Binding a mixed aromatic and basic surface on phosphoribosylglycinamide formyltransferase

The chosen site on phosphoribosylglycinamide formyltransferase from a Leptospiraceae bacterium sets aromatic rings and methionines beside lysines and an arginine. A binder must cover greasy side chains without stranding the charged groups around them, which give up water reluctantly. The starting point is a helical minibinder of 77 residues.

Target sequence: MAHPRKVETNHPGINKLRQKCMALPEVFEKEAWGEATFRVTKGTMFAMTDCDHHGSGHIAVWVKAPPLIQPELVERDPDRYFVPPYMGPKGWVGVKLNAKTHWKELEKLLVEAHFMSAPSRLRKNLERQSSAP

Starting binder: SLEELKRQMTPEEREAIREEIRELPDATIEELADNDAVWFLIRKRFGPTVPLSFAETRELARMLVREIAAEEAAAAQ

All structures and effects on binding described here come from computational prediction, with no laboratory measurement behind them. Each variant is built on the current lead, initially the starting binder, and compared with it. Swapped residues belong to the binder, and the partners they touch belong to the target.

The first variant is E23R/L41I. Glu23, in helix 2, forms salt bridges with Lys30 and Arg39, while Leu41, in helix 4, rests against Trp33. With these swaps, the binder likely ranks far below the current lead. No reliable bound structure emerges. Placing arginine beside basic residues plausibly turns attraction into repulsion, although the branched isoleucine may contribute.

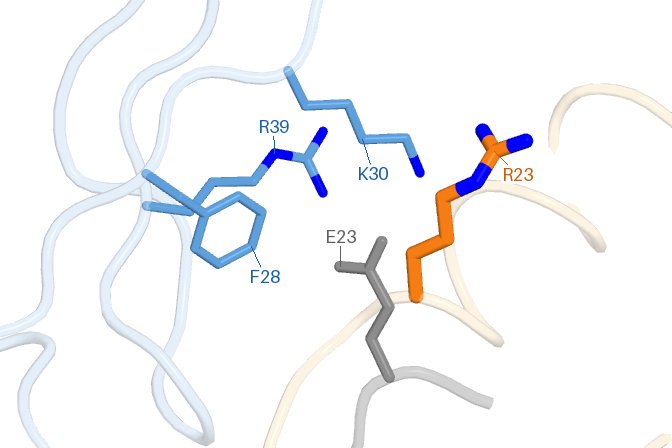
E23R near target Phe28, Lys30 and Arg39, with the old side chain gray, the new one orange and the target's residues blue. Each close-up shows one of several predicted models, with close polar atoms joined by dashes; a bond that most other predictions lack is treated as absent in the text.

N35D/F40Q alters Asn35, a loop residue that grazes Thr44 and Lys90, and Phe40, which reaches from helix 4 into a cluster of Trp33, Met48, His54, Trp62, Tyr86 and Met87. The result is predicted to be a much looser binder, and its placement is uncertain. A flexible, polar glutamine seems a poor substitute for a ring in such greasy surroundings.

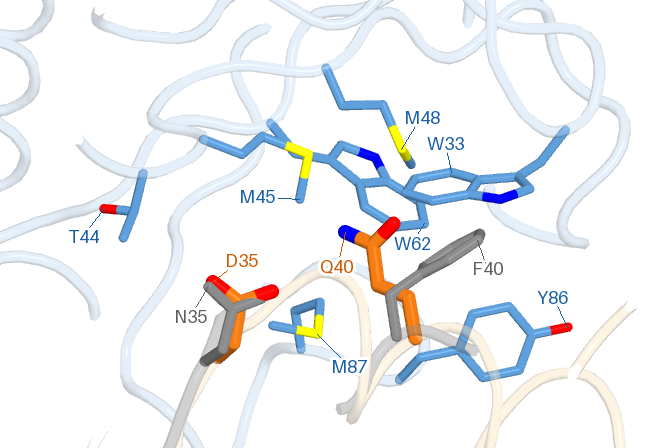
F40Q and N35D with target Trp33, Thr44, Trp62 and Tyr86.

E23K/L24Y replaces the salt-bridging Glu23 together with Leu24, a loop residue lying against Lys42. The variant shows far poorer predicted binding, with no dependable docking. Charge reversal at position 23 is again a reasonable suspect, but the bulk of the tyrosine cannot be excluded.

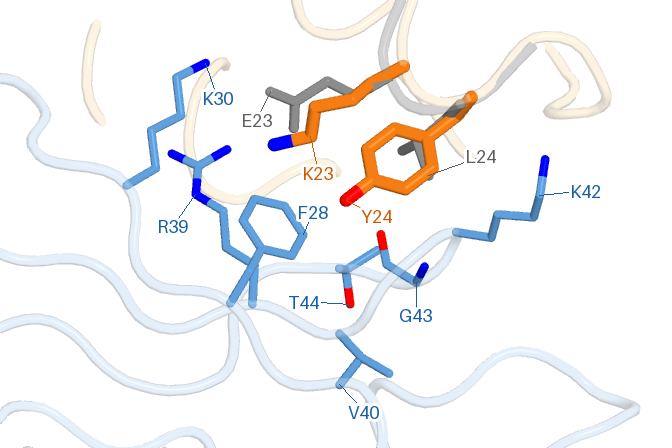
E23K and L24Y with target Lys30, Arg39 and Lys42.

In D36Y/F54A, the outgoing Asp36 of helix 4 pairs with Lys64 and Lys90, touches Met87 and hydrogen-bonds to Trp92. Phe54, in helix 5, covers Pro89 and Lys90. This pair likely puts the binder well below the current lead, and the complex is left undefined. Losing either the carboxylate or the ring's nonpolar cover could be responsible.

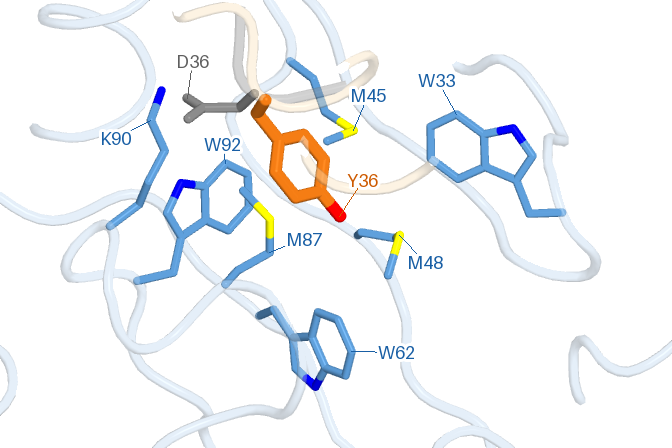
D36Y with target Met87, Lys90 and Trp92.

E20I/D34N changes Glu20 of helix 2, which pairs with Arg39, and Asp34 of helix 3, which holds Lys90 through a salt bridge and a backbone hydrogen bond. The modelled binder is much looser and has no settled orientation. Both swaps remove negative charge, though isoleucine is the harsher change because its side chain cannot hydrogen-bond.

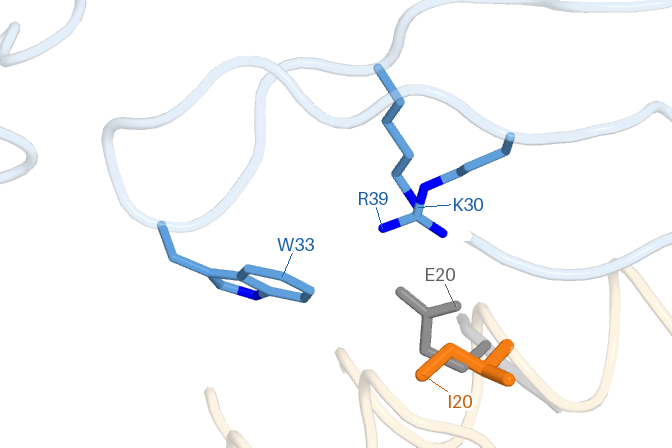
E20I with target Lys30, Trp33 and Arg39.

E23N/K44R takes the acid from beside Lys30 and Arg39 and exchanges Lys44, which leans on Tyr86 from helix 4. Predicted binding is far poorer, and the binder cannot be placed with confidence. Since arginine preserves the charge at position 44, the result suggests that merely neutralizing and shortening Glu23 may be costly.

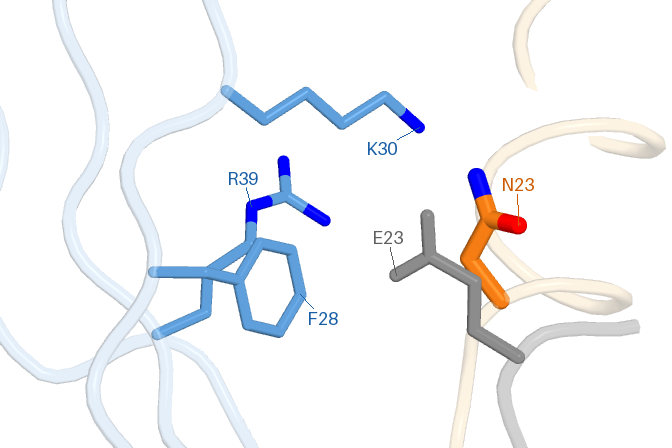
E23N with target Phe28, Lys30 and Arg39.

E19N/E20D concerns neighbors in helix 2: Glu19 only brushes Lys30, whereas Glu20 pairs with Arg39. With these swaps, the binder likely falls far below the current lead, without a trustworthy bound structure. Aspartate keeps the charge but may be too short for Arg39. Both new residues also favor helices less than glutamate does.

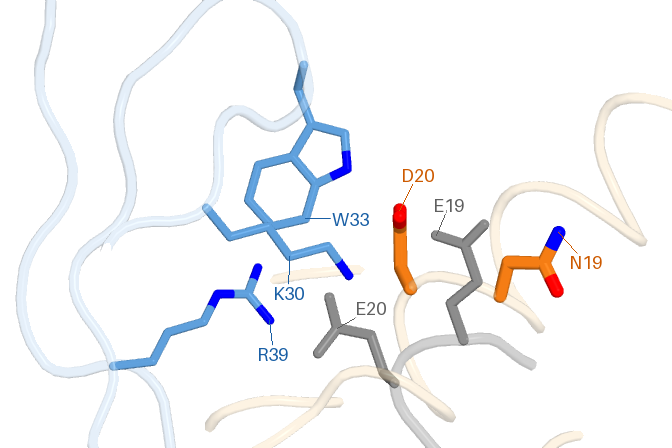
E20D and E19N with target Lys30, Trp33 and Arg39.

D34K/D36F replaces both aspartates that meet Lys90, including the one that also engages Lys64 and Trp92. The outcome is a much looser predicted binder with no credible docking. A positive charge and a nonpolar ring probably leave the target's lysines without suitable partners.

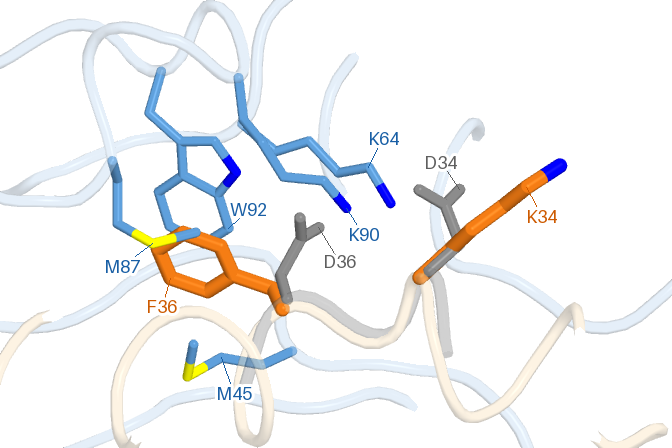
D36F and D34K with target Lys64, Lys90 and Trp92.

D34N/D36E acts on the same aspartates, the partners of Lys90 and, for Asp36, of Lys64 and Trp92. The variant shows essentially unchanged predicted binding and is not carried forward. Asn34 keeps the backbone hydrogen bond, and Glu36 pairs with both lysines, although the hydrogen bond to Trp92 disappears. The charge at position 34 therefore looks dispensable here, which points toward Glu20 as the larger loss in E20I/D34N.

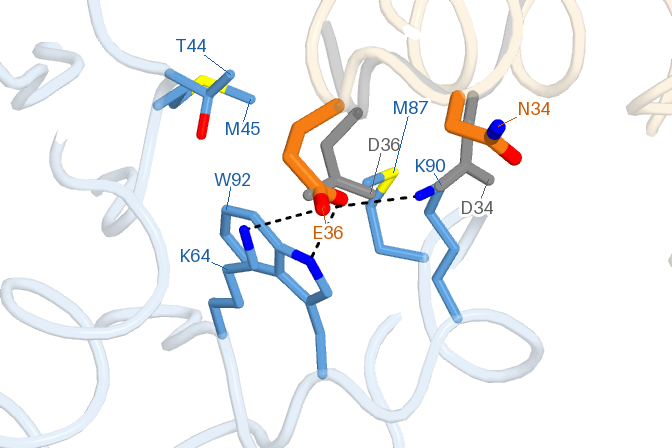
D36E and D34N with target Lys64, Lys90 and Trp92.

W39F/F54P changes Trp39, which lies along Met87 and Lys90 from helix 4, and Phe54, which covers Pro89 and Lys90. The binder likely ranks far below the current lead, and its position on the target is unresolved. Both swaps shrink the aromatic surface, and proline may also distort helix 5.

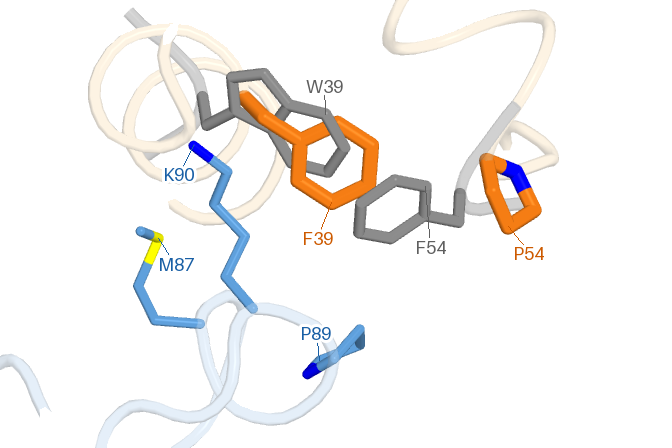
W39F and F54P with target Met87, Pro89 and Lys90.

A16N/R43Q combines Ala16 of helix 2, which has no lasting target contact, with Arg43 of helix 4, which touches Tyr86 and hydrogen-bonds to its backbone. The result is predicted to be a much tighter binder and becomes the current lead. Asn16 makes no steady contact either, while Gln43 still touches Tyr86. The binder's Trp39 now supplies the hydrogen bond to the Tyr86 backbone and also reaches Pro89, while its Leu24 and Ala37 leave Lys42 and Trp33, respectively. Removing arginine may let the tryptophan settle and ease repulsion from a basic surface, but neither swap is tested alone.

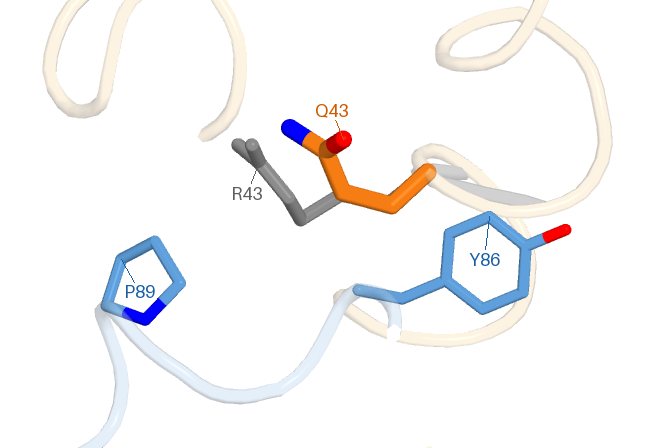
R43Q with target Tyr86 and Pro89.

F40Y/L41T modifies Phe40, in the aromatic and methionine cluster, and Leu41, against Trp33. The variant shows better predicted binding and takes over as the current lead. Tyr40 keeps the cluster contacts apart from His54, and Thr41 only skims Trp33. The binder's Glu23 gives up its salt bridge to Lys30, instead lying against Phe28 and Lys42 and hydrogen-bonding to the Lys42 backbone, while its Lys44 leaves Tyr86. A small reseating may explain the gain, which cannot be assigned to either swap.

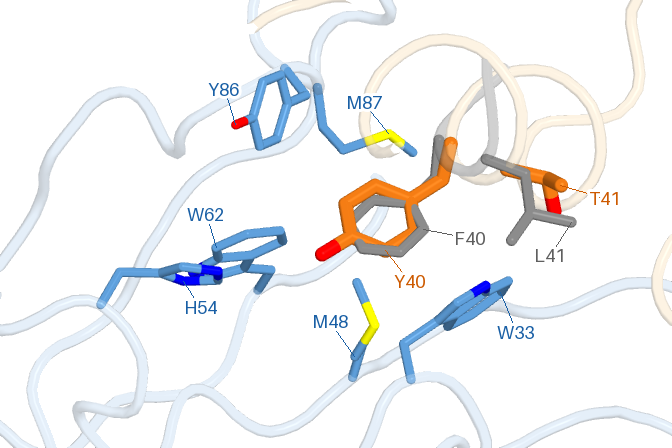
F40Y and L41T with target Trp33, His54, Trp62 and Tyr86.

E23W/Y40S replaces Glu23, now against Phe28 and Lys42, and Tyr40 in the cluster. With this pair, the binder likely ranks far below the current lead. Trp23 retains only Phe28 and Ser40 only Trp33, and the binder's Trp39 and Pro48 lose Pro89 and Tyr86, respectively. Serine presumably leaves the cluster unfilled, and the lost hydrogen bond to Lys42 may add to the cost.

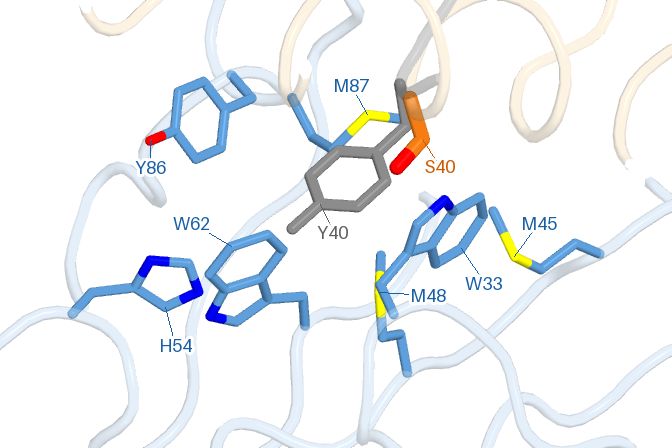
Y40S with target Trp33, Met48, Trp62 and Tyr86.

K6A/K44H changes Lys6 of helix 1, which has no steady target contact, and Lys44, which now touches Trp33. The modelled binder is about as tight as the current lead, which is retained. Ala6 remains uninvolved, and His44 touches His54 as well as Trp33. Position 44 apparently does not require a full positive charge.

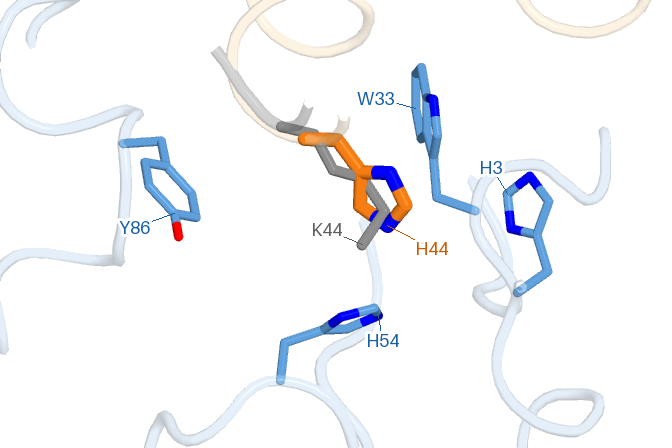
K44H with target Trp33, His54 and Tyr86.

L24F/A37L enlarges Leu24, now against Gly43, and Ala37 of helix 4, now against Met45. The variant shows far poorer predicted binding. Phe24 still meets Gly43, but Leu37 only grazes Ala32, Arg39, Met45 and Met48, and the binder's Glu23 loses Phe28 and Lys42. The added bulk at one or both positions may push the surfaces out of register.

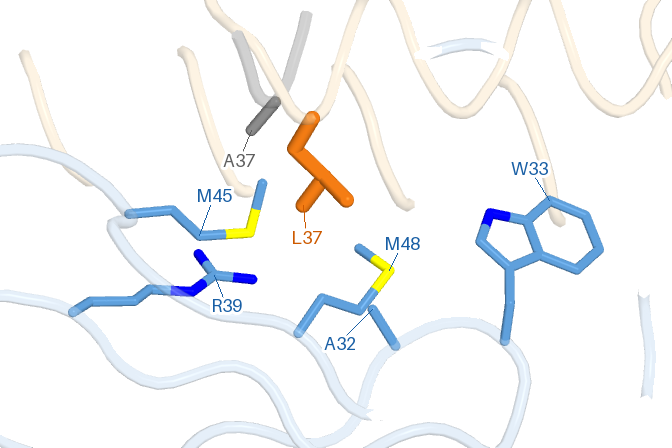
A37L with target Ala32, Arg39, Met45 and Met48.

E19D/D26E shortens Glu19, which in the current lead pairs with Lys30, and lengthens Asp26, a loop residue without a steady partner. The binder likely ranks alongside the current lead, so neither swap is kept. Asp19 preserves the salt bridge and Glu26 gains no lasting contact. The flexible target lysine can probably accommodate either acid.

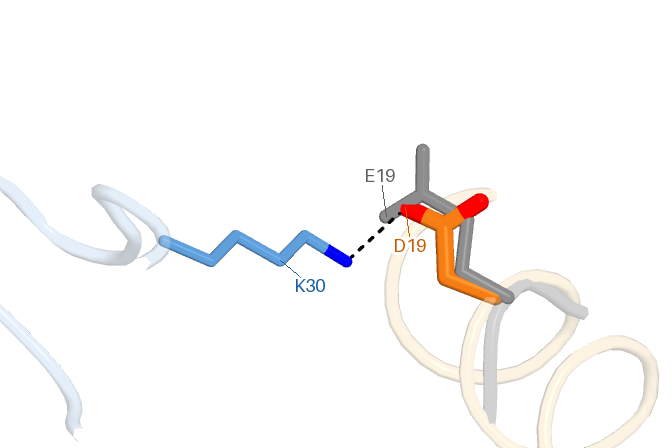
E19D with target Lys30.

E20Q/Y40H alters Glu20, the partner of Arg39, and Tyr40 in the cluster. The predicted result is a looser binder than the current lead. Gln20 scarcely reaches Arg39, His40 keeps the cluster contacts except Trp62, and the binder's Glu23 slips off Phe28. The missing salt bridge and the smaller, more polar ring are both plausible causes.

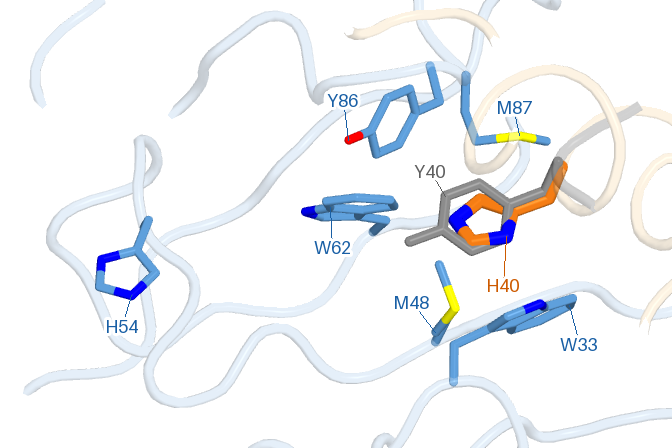
Y40H with target Trp33, Met48, Trp62 and Tyr86.

E20M/D36E replaces Glu20, paired with Arg39, and Asp36, which engages Lys64, Met87, Lys90 and Trp92. The variant shows far poorer predicted binding. Met20 finds no steady partner, and the binder's Glu23 loses Phe28 and Lys42. Glu36 keeps the salt bridge to Lys64 but lacks the one to Lys90 and the hydrogen bond to Trp92. Because D36E was tolerated beside D34N, suspicion falls mainly on E20M, although that comparison involves an earlier lead.

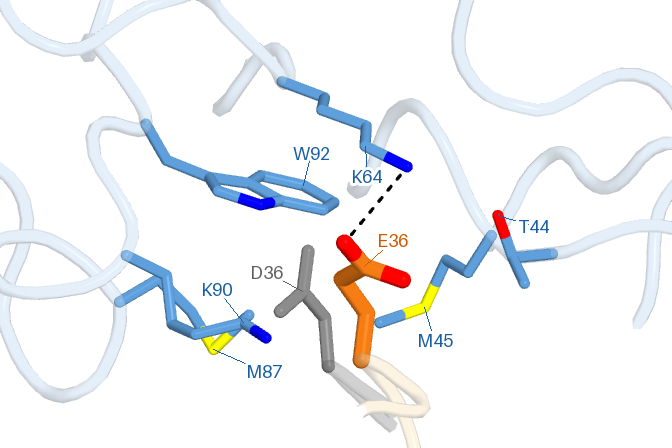
D36E with target Lys64, Met87, Lys90 and Trp92.

The best design overall carries A16N/F40Y/L41T/R43Q. It is predicted to bind far better than the starting binder, with a confidently modelled interface.

Final binder: SLEELKRQMTPEERENIREEIRELPDATIEELADNDAVWYTIQKRFGPTVPLSFAETRELARMLVREIAAEEAAAAQ

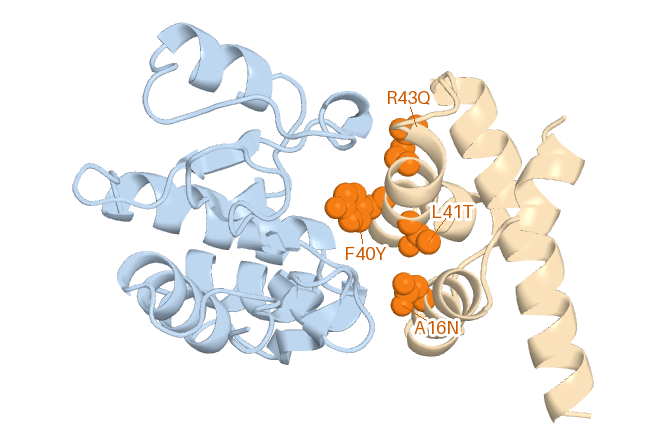
The whole final complex, with the target pale blue, the binder pale orange and the side chains that differ from the start as orange spheres.

The predictions favor an aromatic core flanked by acids, although the paired swaps make each assignment an inference. Binder position 40 calls for a large ring, tyrosine in the best design, against the target's Trp33, Met48, Trp62, Tyr86 and Met87. The binder's Trp39 and Phe54 cover Pro89 and Lys90, with Trp39 also hydrogen-bonding to the Tyr86 backbone. Glutamine at 43 and threonine at 41 accompany the predicted gains.

Around this core, the models favor an acid at binder position 36 for the target's Lys64 and Lys90, with aspartate also hydrogen-bonding to Trp92. They favor glutamate at 20 for Arg39 and at 23 for Phe28 and Lys42, since every variant altering either position loses predicted binding. There appears to be more latitude at 19, where either acid serves, at 34, which accepts asparagine, and at 44, which accepts histidine. The predictions argue against positive charge facing the basic residues, small or strongly polar side chains at 40, aromatic rings at 36, loss of the ring at 54, and added bulk at 24 and 37.